Swapping side chains on a minibinder for a ToxN/AbiQ family toxin

The starting design was a helical minibinder of 64 residues, modelled against a type III toxin-antitoxin system toxin of the ToxN/AbiQ family from Leptotrichiaceae.

Target sequence: MKKDNIKLYLLENQFYIDYQGCSEILNKENRPYVVFLLTLNNLTFAVPLRSNISHKYAIKTVGNKGIDFSKAVVINDRQKYISNKRVLIGSREYQIIMSQKWSITQKMANYIEKYKKALKNNSVPANKNLCNSSSLQYFHAELGIK

Starting design: MENLSAKEILKILKKLRKEAKEKGDEKSAKFIKEVIEVVEERIENDIDPREAYRSFLEYYYGKQ

Co-folded model of the target and the binder:
């Protein structure tokens, strides 16, 4: 049985240039991302680390920080968008992330399904708000959404 | 097995966590707690939890 690989990366500046018009995508150049291949849909996701997460579509790490699934992006060209620069992160936060490999991949899958269900019934205000605040709105083609 | 309800899945997971704690297997107990949280999230969002449970079984029991 094969397991998903998770690693921390920075994104290349070119990612932020190419996506600069996408207001729901975070744009801080030195932000760490948890990067993994989600085998369910064969897509590479990058999920940002950020502070002050108050919603439930996240995994908390240390203090008020965590990884935020609502701001996940699809990486369709690893060589173009994934940086080889060293990710600077405290050892405690690193261990928390790396100890939760299964949970991270499963919660990303949960969020994708929540997004898809909300999109199918987007006349409901709560569902419309979920979709409009989500970075996934920019990746419908990759997700197979018409 | 494929006909397990969400409540049955949670009951099994909670039993497995209790057994791990009784054996002093803290790593397994912590992992199973994380699995319970994933399953509960799916239930809250009206998503079928059986795929997550199947993935857990493969992950947890698939090593020698």
């Amino acid at each position: 049985m094969k397991k998903d690989n998770i690693k921390l990366y920075l994104l290349e500046n070119q990612f932020y240039i190419d996506y600069q018009g996408c207001s729901e995508i975070l744009n801080k150049e030195n932000r760490p991302y948890v990067v993994f291949l989600l085998t369910l849909n064969n897509l590479t996701f990058a999920v940002p680390l950020r502070s002050n997460i108050s919603h439930k579509y996240a995994i908390k790490t240390v203090g008020n920080k965590g990884i935020d699934f609502s701001k996940a992006v699809v990486i369709n060209d690893r060589q173009k968008y994934i940086s080889n620069k060293r990710v600077l992160i405290g050892s405690r936060e690193y261990q928390i992330i790396m100890s939760q490999k299964w949970s991270i991949t499963q919660k990303m899958a949960n969020y994708i399904e929540k997004y898809k269900k909300a999109l199918k019934n987007n006349s409901v205000p709560a569902n419309k708000n979920l979709c409009n605040s989500s970075s996934l709105q920019y990746f419908h083609a990759e997700l197979g959404i018409k | 097995m494929e006909n397990l309800s969400a409540k049955e899945i949670l009951k099994i997971l909670k039993k497995l966590r209790k057994e791990a704690k009784e054996k002093g297997d803290e790593k397994s107990a912590k992992f199973i707690k994380e699995v319970i949280e994933v399953v509960e999230e799916r239930i809250e969002n009206d998503i079928d939890p059986r795929e997550a449970y199947r993935s857990f079984l493969e992950y947890y029991y698939g090593k020698q």

The binder's second and third helices lay against a helical stretch of the target. Binder residues F31, V35, V38, F56 and Y59 gathered around the target's W102, to which S55 made a hydrogen bond. Along the second helix, the binder's E34, E41, R42 and N45 made polar contacts with the target's S103, Q106, K107, N110 and K114. In the following loop, binder D46 and I47 met target K117 and E113, respectively.

All structures and effects on binding described here came from prediction, and none was measured in a laboratory. Each variant was built on the current lead, the best design up to that point, and compared with it. Swaps always refer to binder residues.

Variant 1. When K30R+F31Y+E51F was applied to the starting design, binding was predicted to go down sharply. The model could not place this binder reliably, so its new contacts were unknown. Binder F31 had rested against target W102, while E51 only grazed target Q106 and K30 had no regular partner. An added hydroxyl or ring may have crowded the site, but no single swap could be blamed.

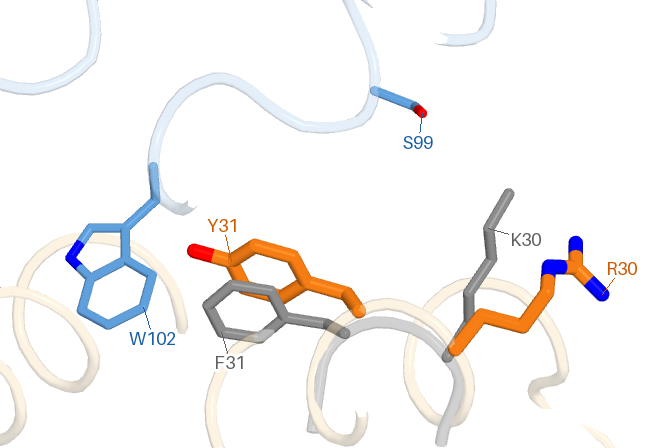
Binder swaps F31Y and K30R near target S99 and W102, with old side chains in gray, new ones in orange and target residues in blue. Each close-up shows one of several predicted models, with close polar atoms joined by dashes; the text follows the consensus of the predictions, so the two can differ.

Variant 2. Carrying V35A, the binder was predicted to bind better than the current lead. Alanine still touched target W102, as valine had. The gain came despite lost polar contacts with target S103, Q106 and K107. The smaller side chain may have let the second helix settle more comfortably around the large indole ring. V35A was carried forward.

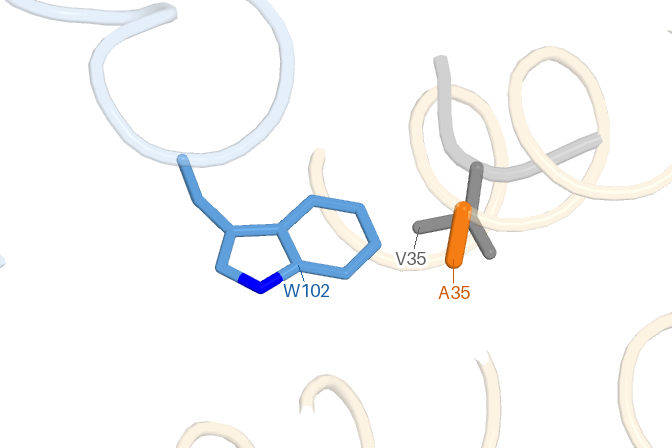
Binder swap V35A beside target W102.

Variant 3. Following E34Q+E37S, the complex showed improved predicted binding. Binder Q34 lay against target Q100 and S103, as the glutamate had, while S37 gained a hydrogen bond to target K107 that E37 had lacked. Elsewhere, binder E44 formed a salt bridge with target K56, and Y59 reached target K2. Neutral polar groups seemed to suit this stretch, though the credit could not be divided. Both swaps were kept.

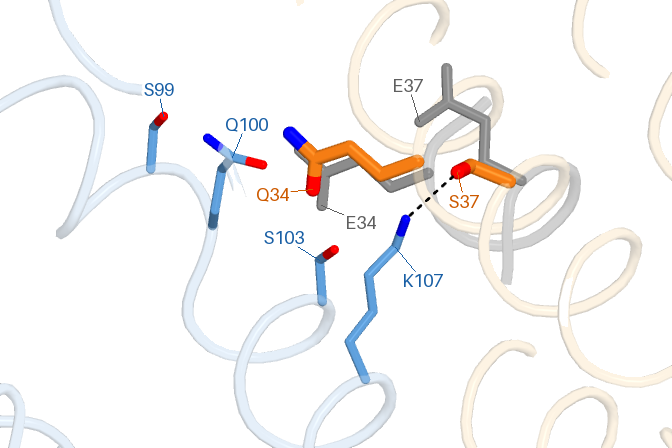
Binder swaps E34Q and E37S with target S99, Q100, S103 and K107.

Variant 4. The K30R+S37L+E41A variant probably bound far less strongly, according to the model. Neither binder R30 nor L37 found a lasting partner, and leucine could not replace serine's hydrogen bond to target K107. Binder A41 only brushed target N110, to which E41 had been hydrogen-bonded. Losing these polar links, along with binder E44's salt bridge, likely outweighed R42's new bonds to target Q106.

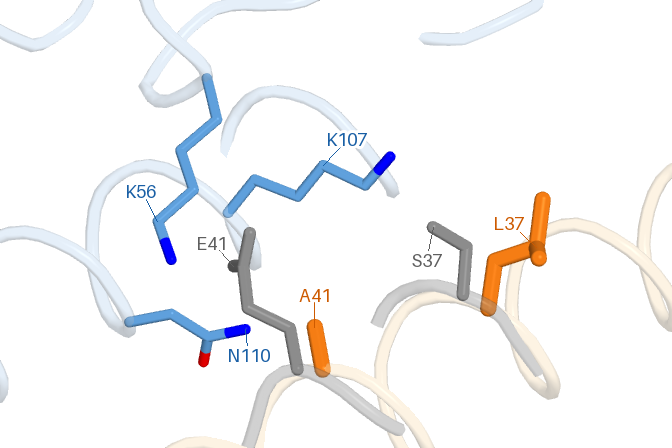
Binder swaps E41A and S37L with target K56, K107 and N110.

Variant 5. Of the two, the current lead and the R42H+E44D+Y59M variant, the better predicted binder was the lead. Binder H42 stayed against target N110 but lost arginine's hydrogen bond. D44, one carbon shorter than glutamate, no longer paired with target K56. M59 scarcely met target W102, where tyrosine had touched both that ring and target K2. Each swap gave up a contact, so any could have contributed.

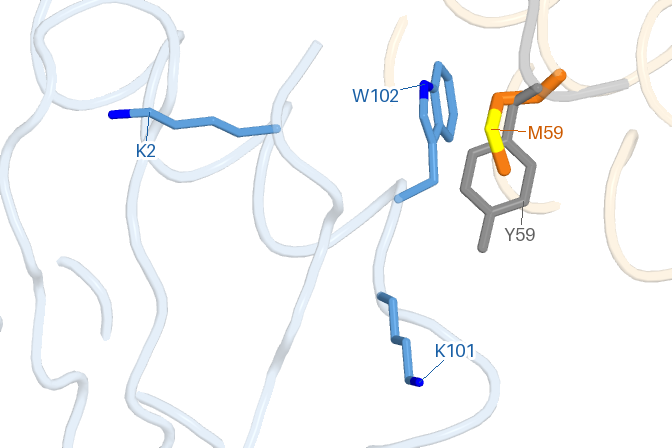
Binder swap Y59M near target K2, K101 and W102.

Variant 6. With E41T alone applied, binding was predicted to fall steeply. Glutamate had lain against target N110 and hydrogen-bonded to it, whereas threonine merely skimmed N110 and K107. The backbone hydrogen bond between binder V38 and target N110 also disappeared, as did binder E44's salt bridge. This single swap suggested that position 41 needed glutamate's reach, although threonine's modest helix preference may also have mattered.

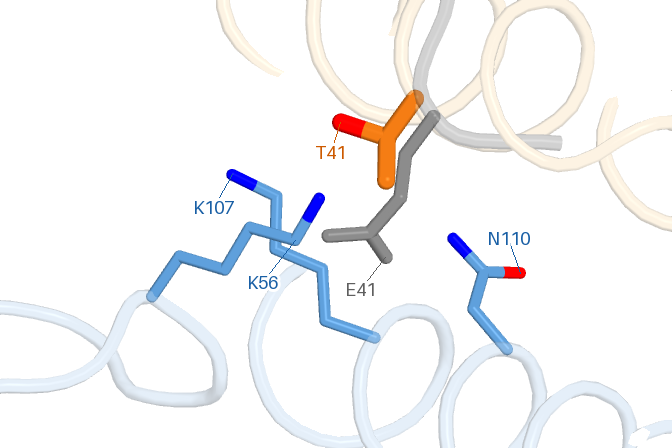
Binder swap E41T with target K56, K107 and N110.

Variant 7. Carrying D46E+A52G+Y59M, the binder was expected to bind worse than the current lead. Binder E46 kept the backbone hydrogen bond to target K117, and G52, like alanine, only grazed target W102 and Q106. M59 touched W102 but lost target K2. Giving up the aromatic ring, or placing a flexible glycine within the third helix, could have explained the decline.

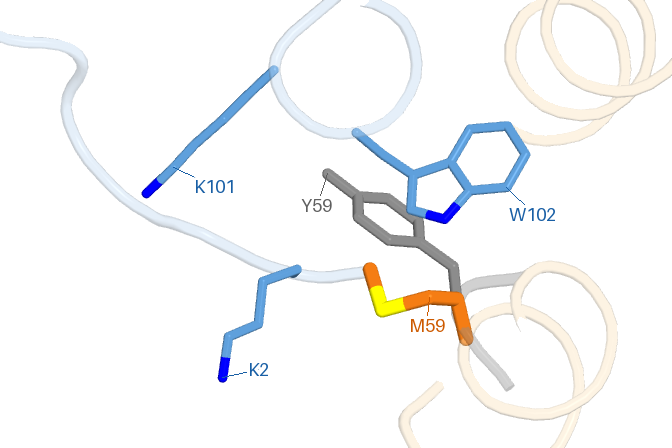
Binder swap Y59M beside target K2, K101 and W102.

Variant 8. Following A52L+Y59L+Q64L, the complex showed greatly impaired predicted binding. Binder L52 pressed against target W102 and Q106 more fully than alanine had. L59 retained W102 but lost target K2, and position 64 remained uninvolved. Meanwhile, binder V38 lost its contact with W102 and its backbone bond to target N110, and E44's salt bridge broke. Bulk at position 52 may have displaced the second helix.

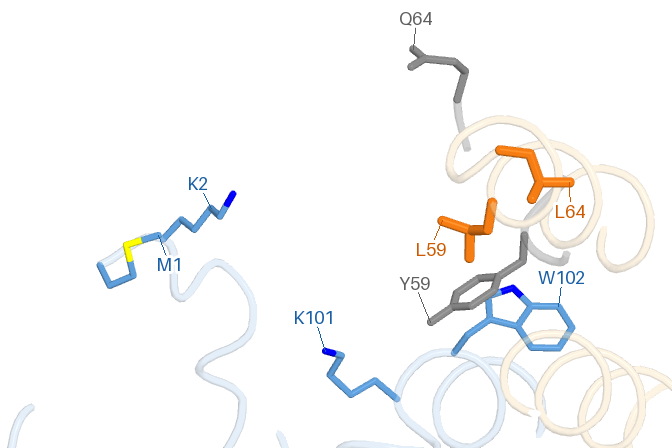
Binder swaps Y59L and Q64L with target M1, K2, K101 and W102.

Variant 9. The D46S+K63R variant was modelled as probably binding much less strongly. Binder S46 preserved the backbone bond to target K117, and R63 lightly touched target K2, where lysine had had no partner. Binder E44's salt bridge to target K56 was lost. Removing an acid near several target lysines may have hurt, but the contacts did not fully explain so large a drop.

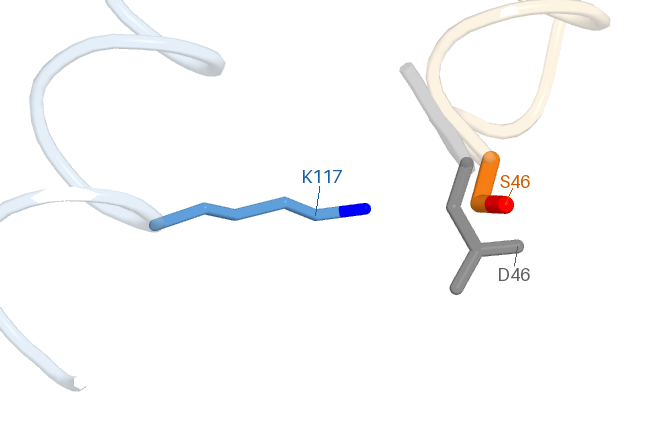
Binder swap D46S near target K117.

Variant 10. Of the current lead and the A6G variant, the better predicted binder was the variant. Position 6, in the binder's first helix, made no sustained contact with the target as either alanine or glycine. The contacts therefore offered no explanation. A6G was carried forward.

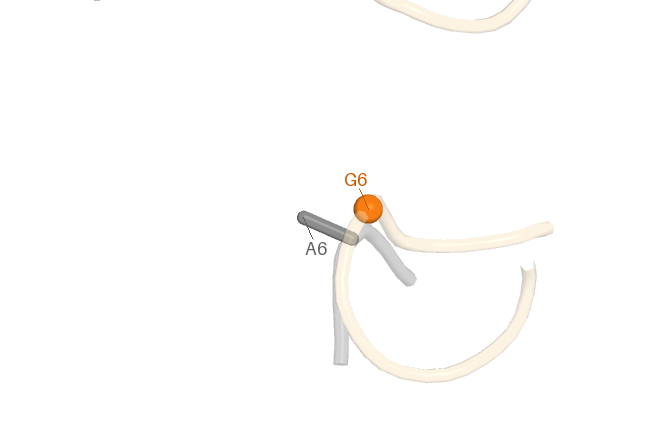
Binder swap A6G, with no target residue close enough to be drawn.

Variant 11. When R17E+D46G+Y60I was applied, binding was predicted to go down. Binder positions 17 and 60 had no regular target partner before or after. G46 kept the backbone bond to target K117, which gained a bond with binder N45 but lost touch with I47. A looser loop or the missing acid might have been responsible, as might changes within the binder's fold.

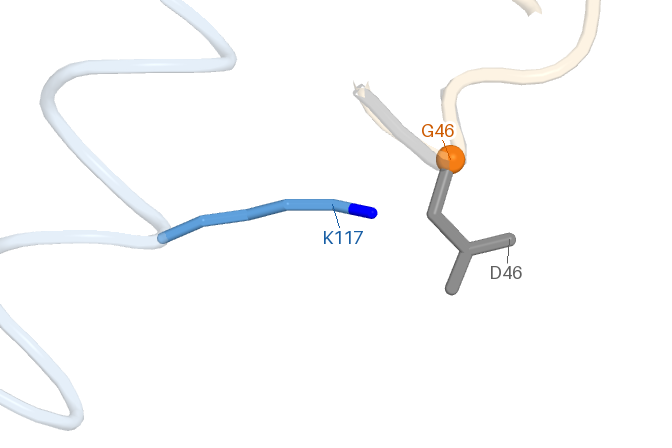
Binder swap D46G near target K117.

Variant 12. Carrying S5T+E40Q+N45D, the binder was computed to bind better than the current lead. Binder positions 5 and 40 stayed out of contact. N45 had hydrogen-bonded to target K114. D45 still lay against that lysine, but now formed a salt bridge with target K56, a hydrogen bond to Y57 and a backbone bond to K117. Binder E41 also reached Y57, and D46 gained a salt bridge with K117. An acid among these lysines was the likeliest source of the gain, though it was not tested alone. All three swaps were kept.

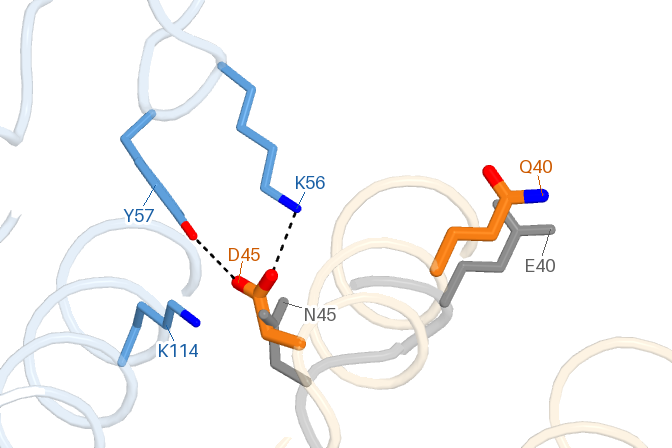
Binder swaps N45D and E40Q with target K56, Y57 and K114.

Variant 13. Following A35V+R42Y, the complex showed severely impaired predicted binding. No dependable bound arrangement emerged. The variant restored the less favored valine beside target W102 and replaced an arginine that had hydrogen-bonded to target N110. Valine had allowed binding in the starting model, which cast suspicion on the rigid tyrosine or on the combination.

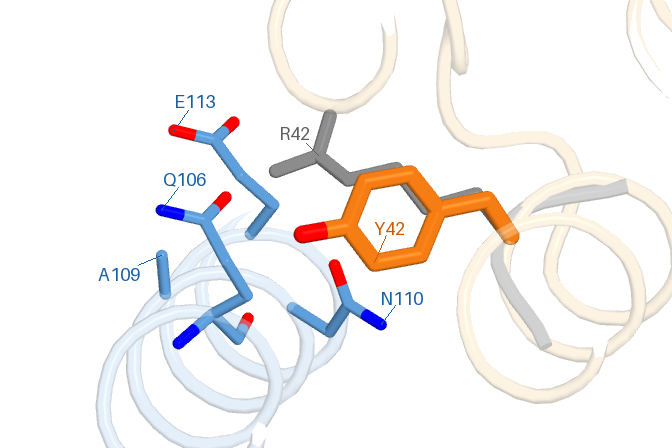
Binder swap R42Y, laid onto the earlier design's pose, with target Q106, A109, N110 and E113.

Variant 14. The Q34L+E41D+D45Y variant probably bound less strongly, by the model's estimate. Binder L34 stayed against target Q100 and S103 but lost glutamine's hydrogen bond to the backbone of S99. D41 traded target N110 and Y57 for a salt bridge with K107. Y45 leaned on target Y57, N110 and K114 without aspartate's polar links. The new contacts apparently did not make up for the old.

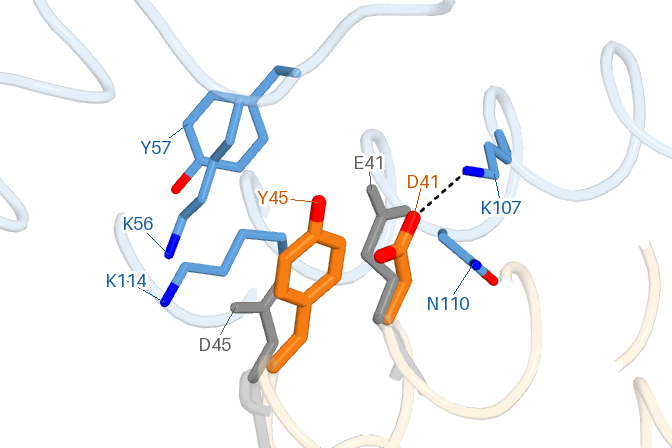
Binder swaps D45Y and E41D with target K56, Y57, K107, N110 and K114.

Variant 15. Between the current lead and the D45E variant, the better predicted binder was the lead. Glutamate kept the salt bridge with target K56 and added one with K114, but lost the bonds to Y57 and K117. Binder E41 also lost Y57. With charge unchanged, this suggested that aspartate's shorter side chain fitted the site better.

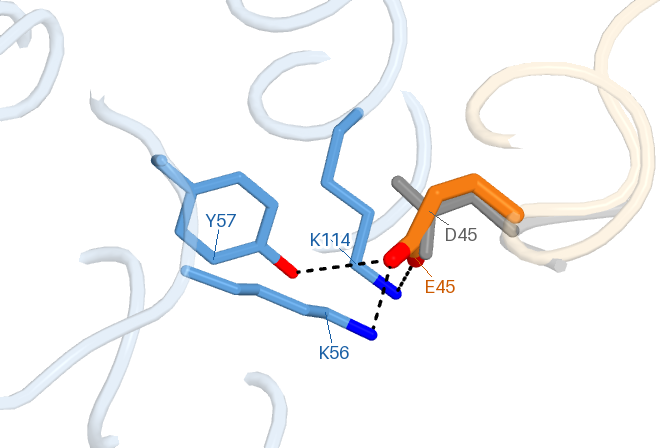
Binder swap D45E with target K56, Y57 and K114.

Variant 16. With K15R+F31L+S37D applied, binding was predicted to stay about flat. Binder position 15 remained out of contact, and L31 lost phenylalanine's contact with target W102. D37 replaced serine's hydrogen bond to target K107 with a salt bridge, and binder E41 paired with K107 too. Gains and losses may have cancelled, or each may have been small. The lead was unchanged.

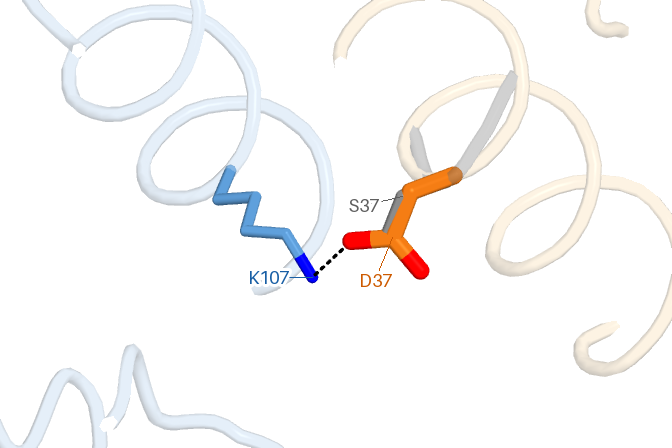
Binder swap S37D beside target K107.

Variant 17. Carrying V38I+A52I, the binder was predicted to bind far worse than the current lead. Binder I38 kept valine's contacts and added target S103, while I52 bore on target W102 and Q106, which alanine had only brushed. However, binder Q34 and S37 lost their hydrogen bonds to target S99 and K107. Despite new salt bridges elsewhere, the extra bulk seemed to disturb a close fit.

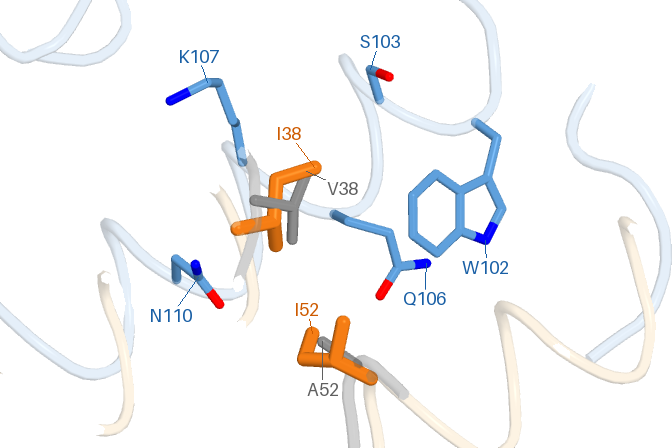
Binder swaps V38I and A52I with target W102, S103, Q106, K107 and N110.

Variant 18. Following V38Y+D45Q+A52R, the complex showed heavily impaired predicted binding. The model found no trustworthy placement for the binder. Much larger side chains had replaced binder V38 and A52, both facing target W102 and Q106, and Q45 lacked the charge that had paired with target K56. Crowding and the lost charge were both plausible causes.

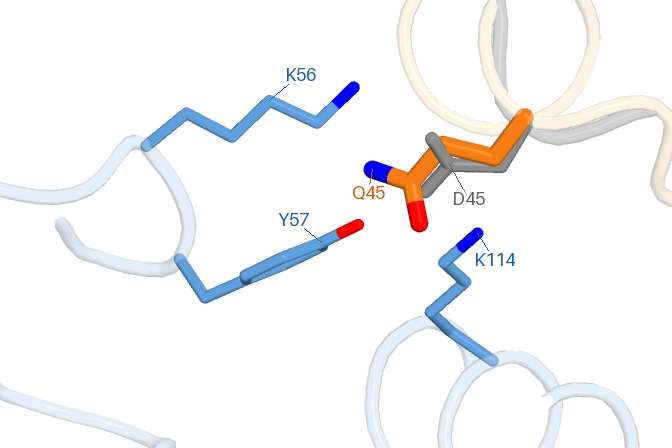
Binder swap D45Q, laid onto the earlier design's pose, with target K56, Y57 and K114.

The best design overall was variant 12, which carried S5T+A6G+E34Q+V35A+E37S+E40Q+N45D and was predicted to bind far better than the start, with a confidently modelled interface.

Final design: MENLTGKEILKILKKLRKEAKEKGDEKSAKFIKQAISVVQERIEDDIDPREAYRSFLEYYYGKQ

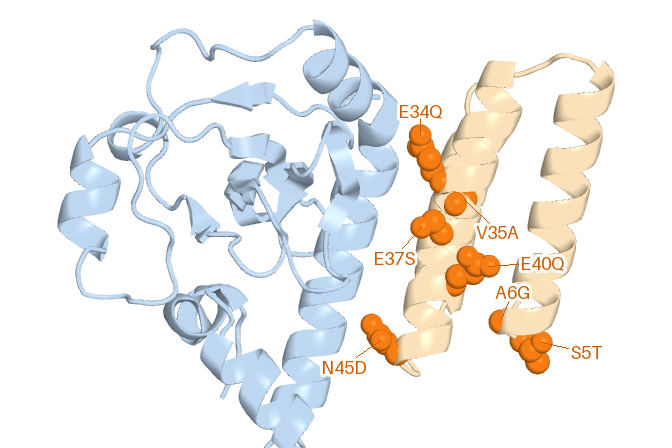
The final complex, with the target in pale blue, the binder in pale orange and side chains that differ from the start as orange spheres.

Around target W102, the predictions favored a close fit without added bulk. Binder A35 and V38 met the ring alongside F31, S55, F56 and Y59, with A52 at the margin. Alanine outperformed valine at position 35. Every variant that enlarged position 38 or 52, or replaced Y59, fared worse, although those swaps always came with others. Leucine at position 31 was tolerated in the one combination tried.

Along the target's helix, the predictions favored polar side chains of the right length: binder Q34 for target S99, Q100 and S103, serine or perhaps aspartate at 37 for K107, and the long E41 and R42 for N110. At target K56, Y57, K114 and K117, they favored the binder's acidic run of E44, D45 and D46, with aspartate preferred to glutamate at 45. The changes they disfavored were shortening position 41, crowding W102, and giving up these hydrogen bonds and charges for larger or more hydrophobic side chains.